The target is the enamine deaminase RidA.

Target sequence: MTISRSNPEGLHATPGYHHVTVVPAGRTAYLAGQCPLDPSGDLVGAGDLVLQVDQVVANTLVTLRSVGAGPEHVVRTVIYVASADRSALVSAWQRLTASPLSAAFSTASTLVGVAQLGYPGQLVELDVTAVLPD

Starting nanobody, numbered sequentially along the chain: DVQLVESGGGLVQPGGSLRLSCAASESISSNDYLAWYRQGPGEQRELVAVILSDGETYYADSVKGRFTISRDNAKNMVYLLMSNLRPEDTAVYYCNRNSGRPWGQGTQVTVSS

Every structure and outcome described here is a computed prediction, not a laboratory measurement.

## Variant 1

Predicted binding after Y58K, Y59S and S99G deteriorates sharply. In the starting design, Y58 in CDR2 rests against target L61 and P71, while its neighbor Y59 only grazes the target. In CDR3, binder S99 lies against target L51 and hydrogen-bonds to its backbone. The variant has no reliable pose, so its contacts are unknown, but a charged lysine is plausibly a poor substitute for a ring on a nonpolar patch.

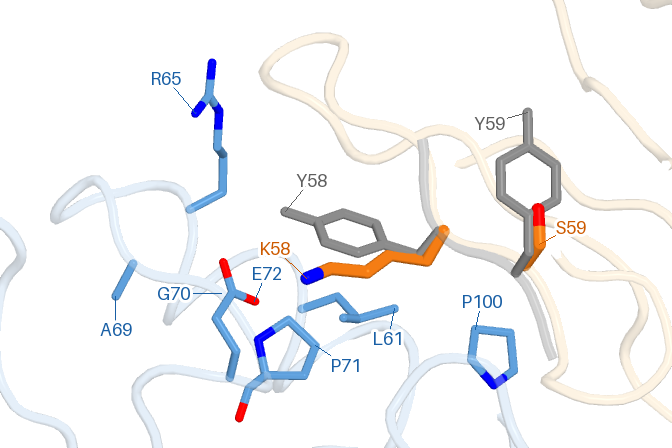
Y58K and Y59S laid onto the earlier pose near target L61, P71 and P100, with old side chains gray, new ones orange and target residues blue. These views use one predicted model apiece and draw its polar contacts as dashes; the text follows the consensus of the predictions, so the two can differ.

## Variant 2

For Y33R, D54E and Y58F, the model gives greatly impaired binding. Y33 in CDR1 had hydrogen-bonded to target Q55 and packed against A58, and binder D54 in CDR2 had formed a salt bridge with target R65. Arginine is the most drastic change, since the other replacements keep a charge and a ring, respectively. Without a dependable pose, however, none can be singled out.

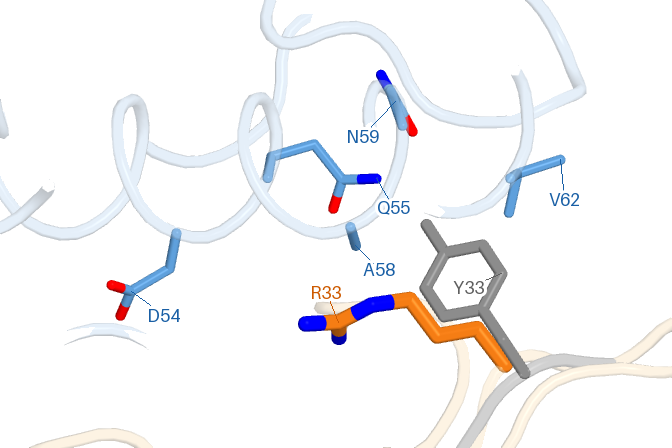
Y33R laid onto the earlier pose near target Q55, A58 and V62.

## Variant 3

With V50F, L52M and Y58S, predicted affinity falls far below the working design, still the starting sequence. These CDR2 positions form a largely nonpolar surface: V50 meets target L61 and P100, L52 meets V62 and R65, and Y58 meets L61 and P71. The model cannot place the variant with confidence. Adding bulk at 50 while removing it at 58 may spoil the fit around target L61.

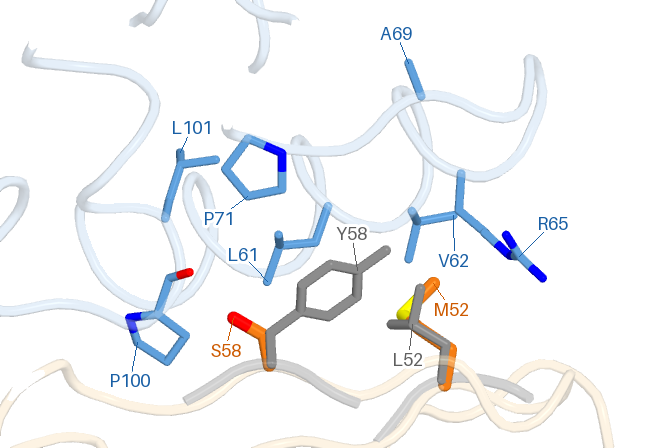
L52M and Y58S laid onto the earlier pose near target L61, V62, R65 and P71.

## Variant 4

Binding with Y59L and S99H is predicted to worsen. Binder position 59 stays peripheral. Histidine at 99 reaches target P39 but gives up serine's hydrogen bond and packing with L51, and the bond from binder Y33 to target Q55 also disappears. The ring may be too large to sit where serine did.

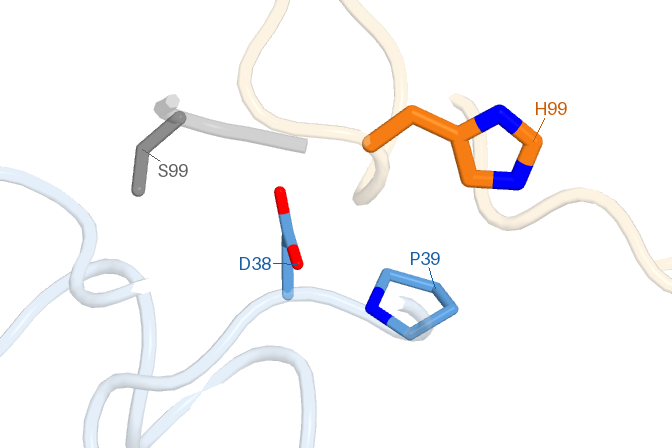
S99H near target D38 and P39, with the old binder laid onto the new pose.

## Variant 5

Predicted binding after N98V and R101K, both in CDR3, improves. Binder N98 had only brushed target D38, V44 and Q55, whereas valine settles against the helix bearing target D54, Q55 and A58. A compact nonpolar group suits alanine's methyl and the carbon portions of the polar side chains. Neither residue at 101 makes steady contact, so valine is the likelier contributor. Both replacements enter the working design.

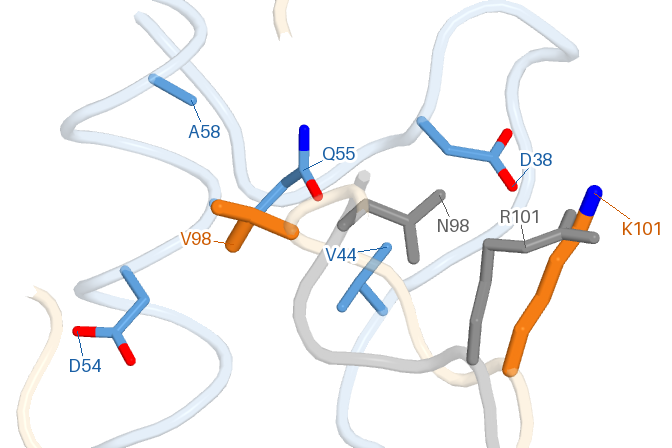
N98V and R101K with target D54, Q55 and A58.

## Variant 6

For Y33N and Y58G, the model gives much weaker binding. Asparagine loses tyrosine's contacts with target Q55 and A58 and only skims V62. Glycine leaves no side chain to cover target L61 and P71. Binder L52 picks up L61 as V50 loses it. Removing both rings probably sacrifices too much buried surface.

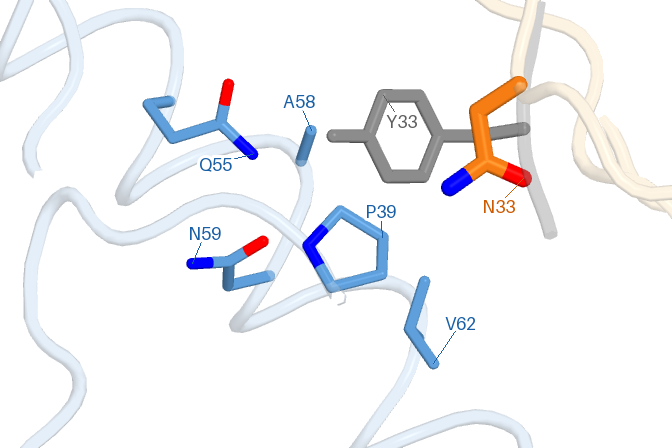
Y33N near target Q55, A58 and V62.

## Variant 7

With Y58M, R97Y and V98M, predicted affinity drops far below the working design. Binder R97 in CDR3 had no steady contact, but Y58 and V98 both packed against the target. No trustworthy pose emerges. Methionine keeps those positions nonpolar, so shape may matter too, although the tyrosine at 97 could also be responsible.

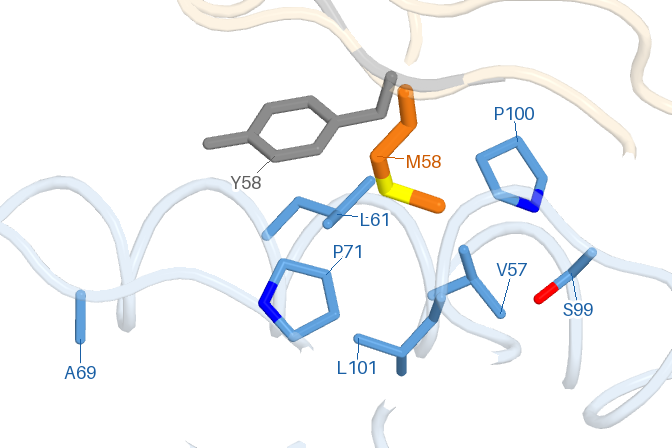
Y58M laid onto the earlier pose near target L61, P71 and P100.

## Variant 8

Binding with Y33I, L34M and T57G is predicted to improve. Isoleucine gives up the hydrogen bond to target Q55 but packs against both A58 and V62, and binder L52 gains contact with target L61. Nonpolar packing on this helix can apparently stand in for that bond. Binder positions 34 in CDR1 and 57 in CDR2 make no steady contact before or after, though they could influence loop shape. All three replacements are carried forward.

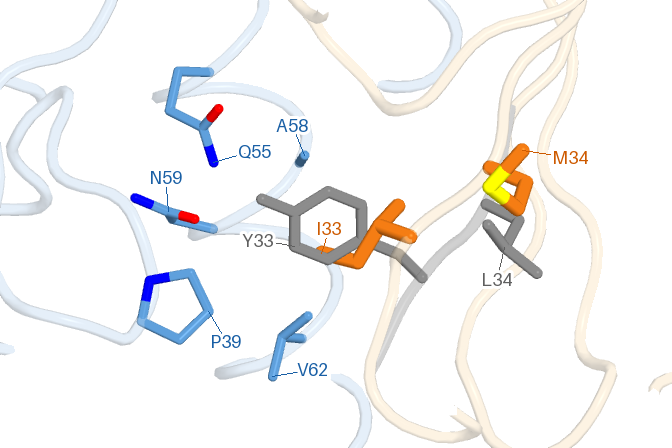
Y33I and L34M with target Q55, A58 and V62.

## Variant 9

Predicted binding after D54Y, S99H and K101V deteriorates greatly. Tyrosine at binder 54 forfeits the salt bridge to target R65 and finds no steady partner. Histidine again leaves target L51, this time for D38 and V44. Position 101 loses only a faint touch on L51, and binder V98 packs against target Q55, as it did when first introduced. The lost charge pair and the displaced residue 99 are both plausible causes.

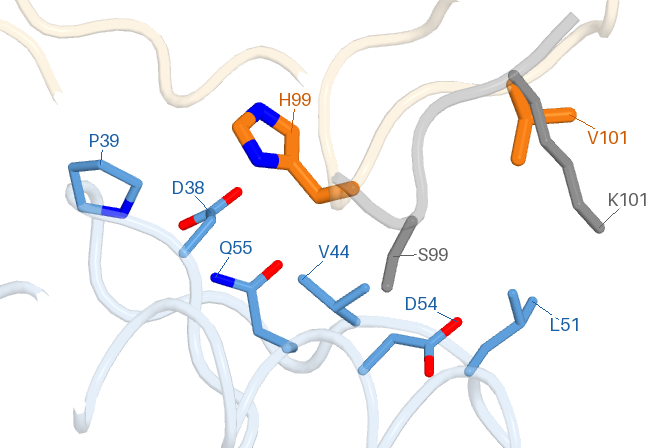
S99H and K101V with target D38, V44 and L51.

## Variant 10

For I33L, Y58V and V98E, the model gives severely impaired binding. The pose is too uncertain to supply new contacts. Binder V98 had packed against target D54 and A58, so glutamate there could meet a like charge. Valine at 58 also has much less reach than tyrosine for target L61 and P71.

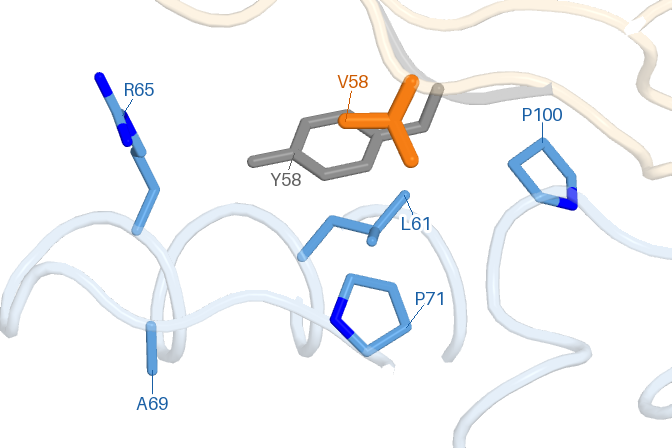
Y58V near target L61 and P71.

## Variant 11

With I33V, Y59T and S99G, predicted affinity rises above the working design. Valine keeps target A58 but loses V62, and position 59 remains marginal. Glycine surrenders serine's hydrogen bond and only brushes target V44, L51 and Q55. These contacts do not explain the gain, though glycine may let CDR3 settle more comfortably. S99G also appeared in variant 1, a reminder that a group's outcome does not judge each member. All three replacements join the working design.

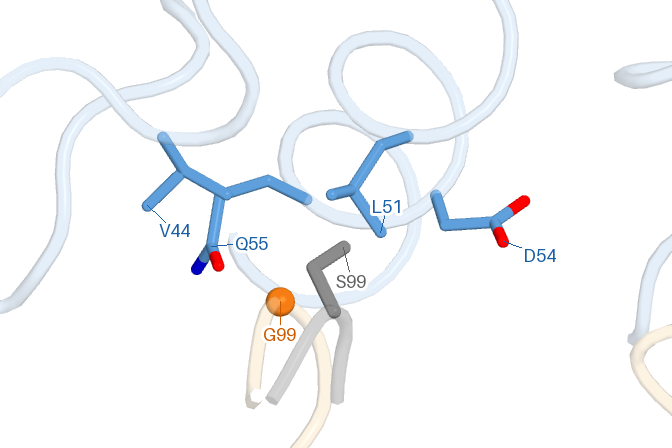
S99G near target V44, L51 and Q55.

## Variant 12

Binding with Y58S and T59K is predicted to worsen. Serine still meets target L61 and picks up P100, but no longer reaches P71. Lysine at 59 stays at the fringe, and binder D54 adds packing against target R65. The decline may reflect the missing ring, since aromatic faces pack well against proline.

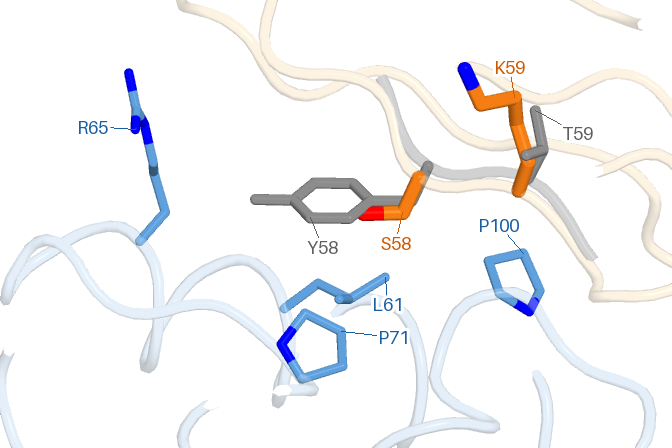
Y58S and T59K with target L61, P71 and P100.

## Variant 13

Predicted binding after V98S and G99L deteriorates sharply. Serine only grazes target Q55 and A58, where valine had packed, while leucine extends to P39 and Q55. Binder V33 loses target A58. Framework Y37 gains a hydrogen bond and packing with target D54, and binder D54 packs against R65, but these additions evidently do not compensate.

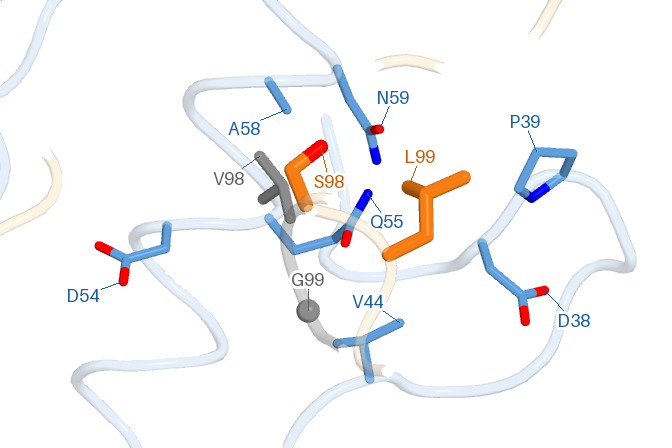
V98S and G99L with target P39, D54, Q55 and A58.

## Variant 14

For V33L and D54S, the model gives much poorer binding. Leucine contacts target A58 and V62, as isoleucine did in variant 8. Serine, however, reduces the salt bridge with target R65 to a glancing touch, and binder V50 loses target P100. The missing negative charge is the likelier cause, consistent with variant 9.

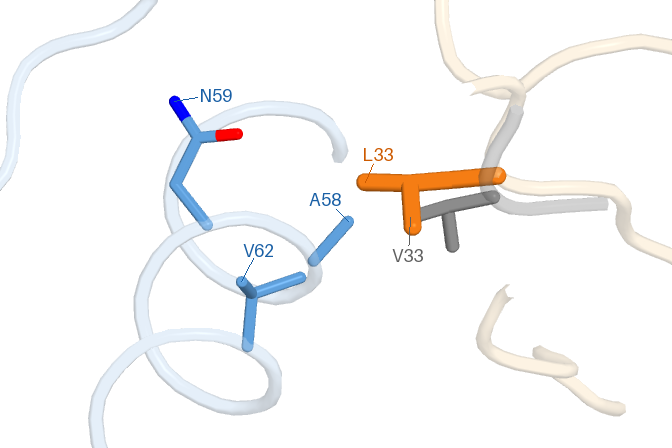
V33L near target A58 and V62.

## Variant 15

With E56D and V98G, predicted affinity declines from the working design. At 56 in CDR2, aspartate preserves glutamate's packing and salt bridge with target R65. Glycine at 98 keeps only a light touch on target Q55. As in variant 13, binder V33 loses target A58 while Y37 engages target D54. This recurring shift suggests that V98 helps seat the binder on the helix.

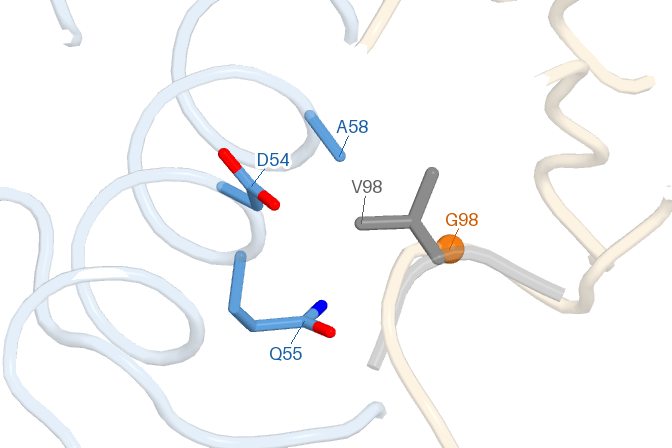
V98G near target D54, Q55 and A58.

## Variant 16

Binding with V33I, L52K and G99V is predicted to worsen greatly. No credible pose is found. Isoleucine at 33 was tolerated earlier, which points toward the other replacements. Binder L52 had packed against target L61, V62 and R65, so lysine would bring a positive charge beside nonpolar residues and an arginine. Valine at 99 may also crowd CDR3.

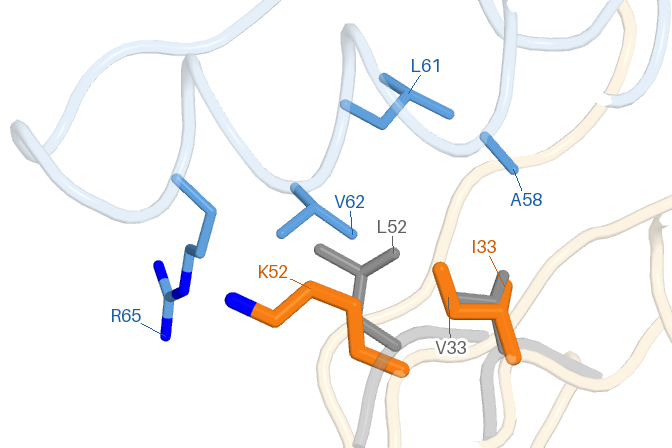
L52K and V33I laid onto the earlier pose near target A58, L61, V62 and R65.

## Variant 17

Predicted binding after T59Y, V98I and G99Y deteriorates sharply. The restored tyrosine at 59 remains peripheral. Isoleucine keeps only target A58 among valine's partners, and binder V33 loses that same residue. Tyrosine at 99 lies against target D38, P39 and V44. Reaching this loop may draw the binder away from its better fit on the helix.

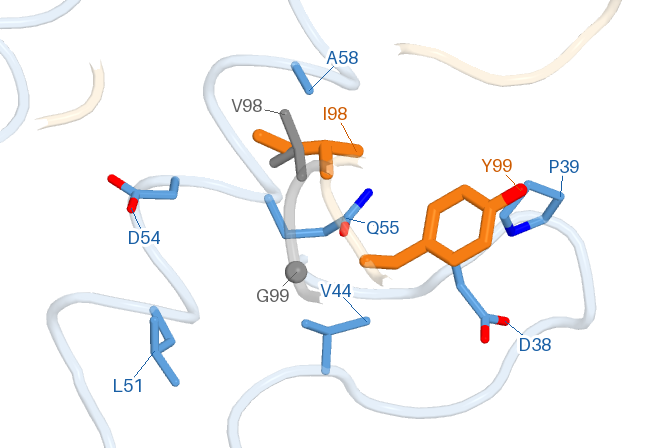
V98I and G99Y with target D38, P39, V44 and A58.

## Variant 18

For E56R, V98P and G99N, the model gives greatly impaired binding. Arginine at 56 still lies against target R65, but like charges now replace the salt bridge. Proline keeps only target A58, asparagine packs against V44, and binder V33 again loses A58. Repulsion and a reshaped CDR3 could both contribute.

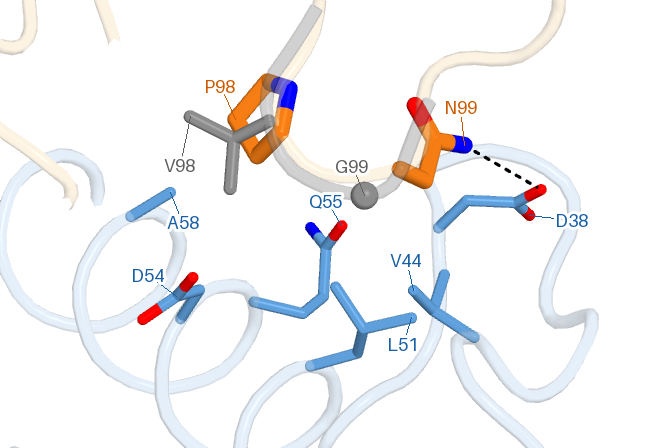
V98P and G99N with target V44, D54, Q55 and A58.

## What RidA asks of a binder

The best design overall is variant 11, with a confidently modelled interface and far better predicted binding than the start. It carries Y33V, L34M, T57G, Y59T, N98V, S99G and R101K.

Final sequence: DVQLVESGGGLVQPGGSLRLSCAASESISSNDVMAWYRQGPGEQRELVAVILSDGEGYTADSVKGRFTISRDNAKNMVYLLMSNLRPEDTAVYYCNRVGGKPWGQGTQVTVSS

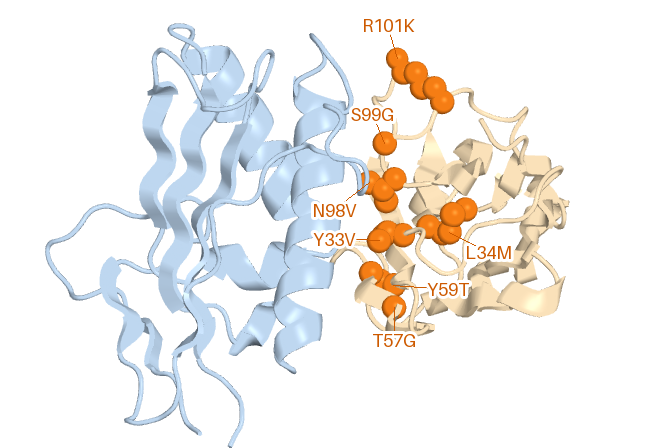
The final complex, with the target pale blue, the binder pale orange and side chains that differ from the start as orange spheres.

The predictions favor nonpolar coverage of the target helix running from D54 to R65. They favor valine at binder 98 against target D54, Q55 and A58, and valine or isoleucine at 33 against A58. In CDR2, V50, L52 and Y58 surround target L61 and reach P100, V62 and P71, respectively. Every variant lacking Y58 fares worse, including one with phenylalanine.

They also favor acidic side chains at binder 54 and 56, paired with target R65, and glycine or the small serine at 99. The framework completes the modelled interface, although these positions are never varied: binder L47 packs against target D54 and P100, R45 makes a backbone hydrogen bond with target R95, and D61 hydrogen-bonds to target S102.

The predictions discourage bulk at binder 99, departures from V98 or Y58, charges on the nonpolar patch, and loss or reversal of the negative charges facing target R65. Because every variant combines replacements, these preferences are inferred from recurring patterns rather than isolated effects.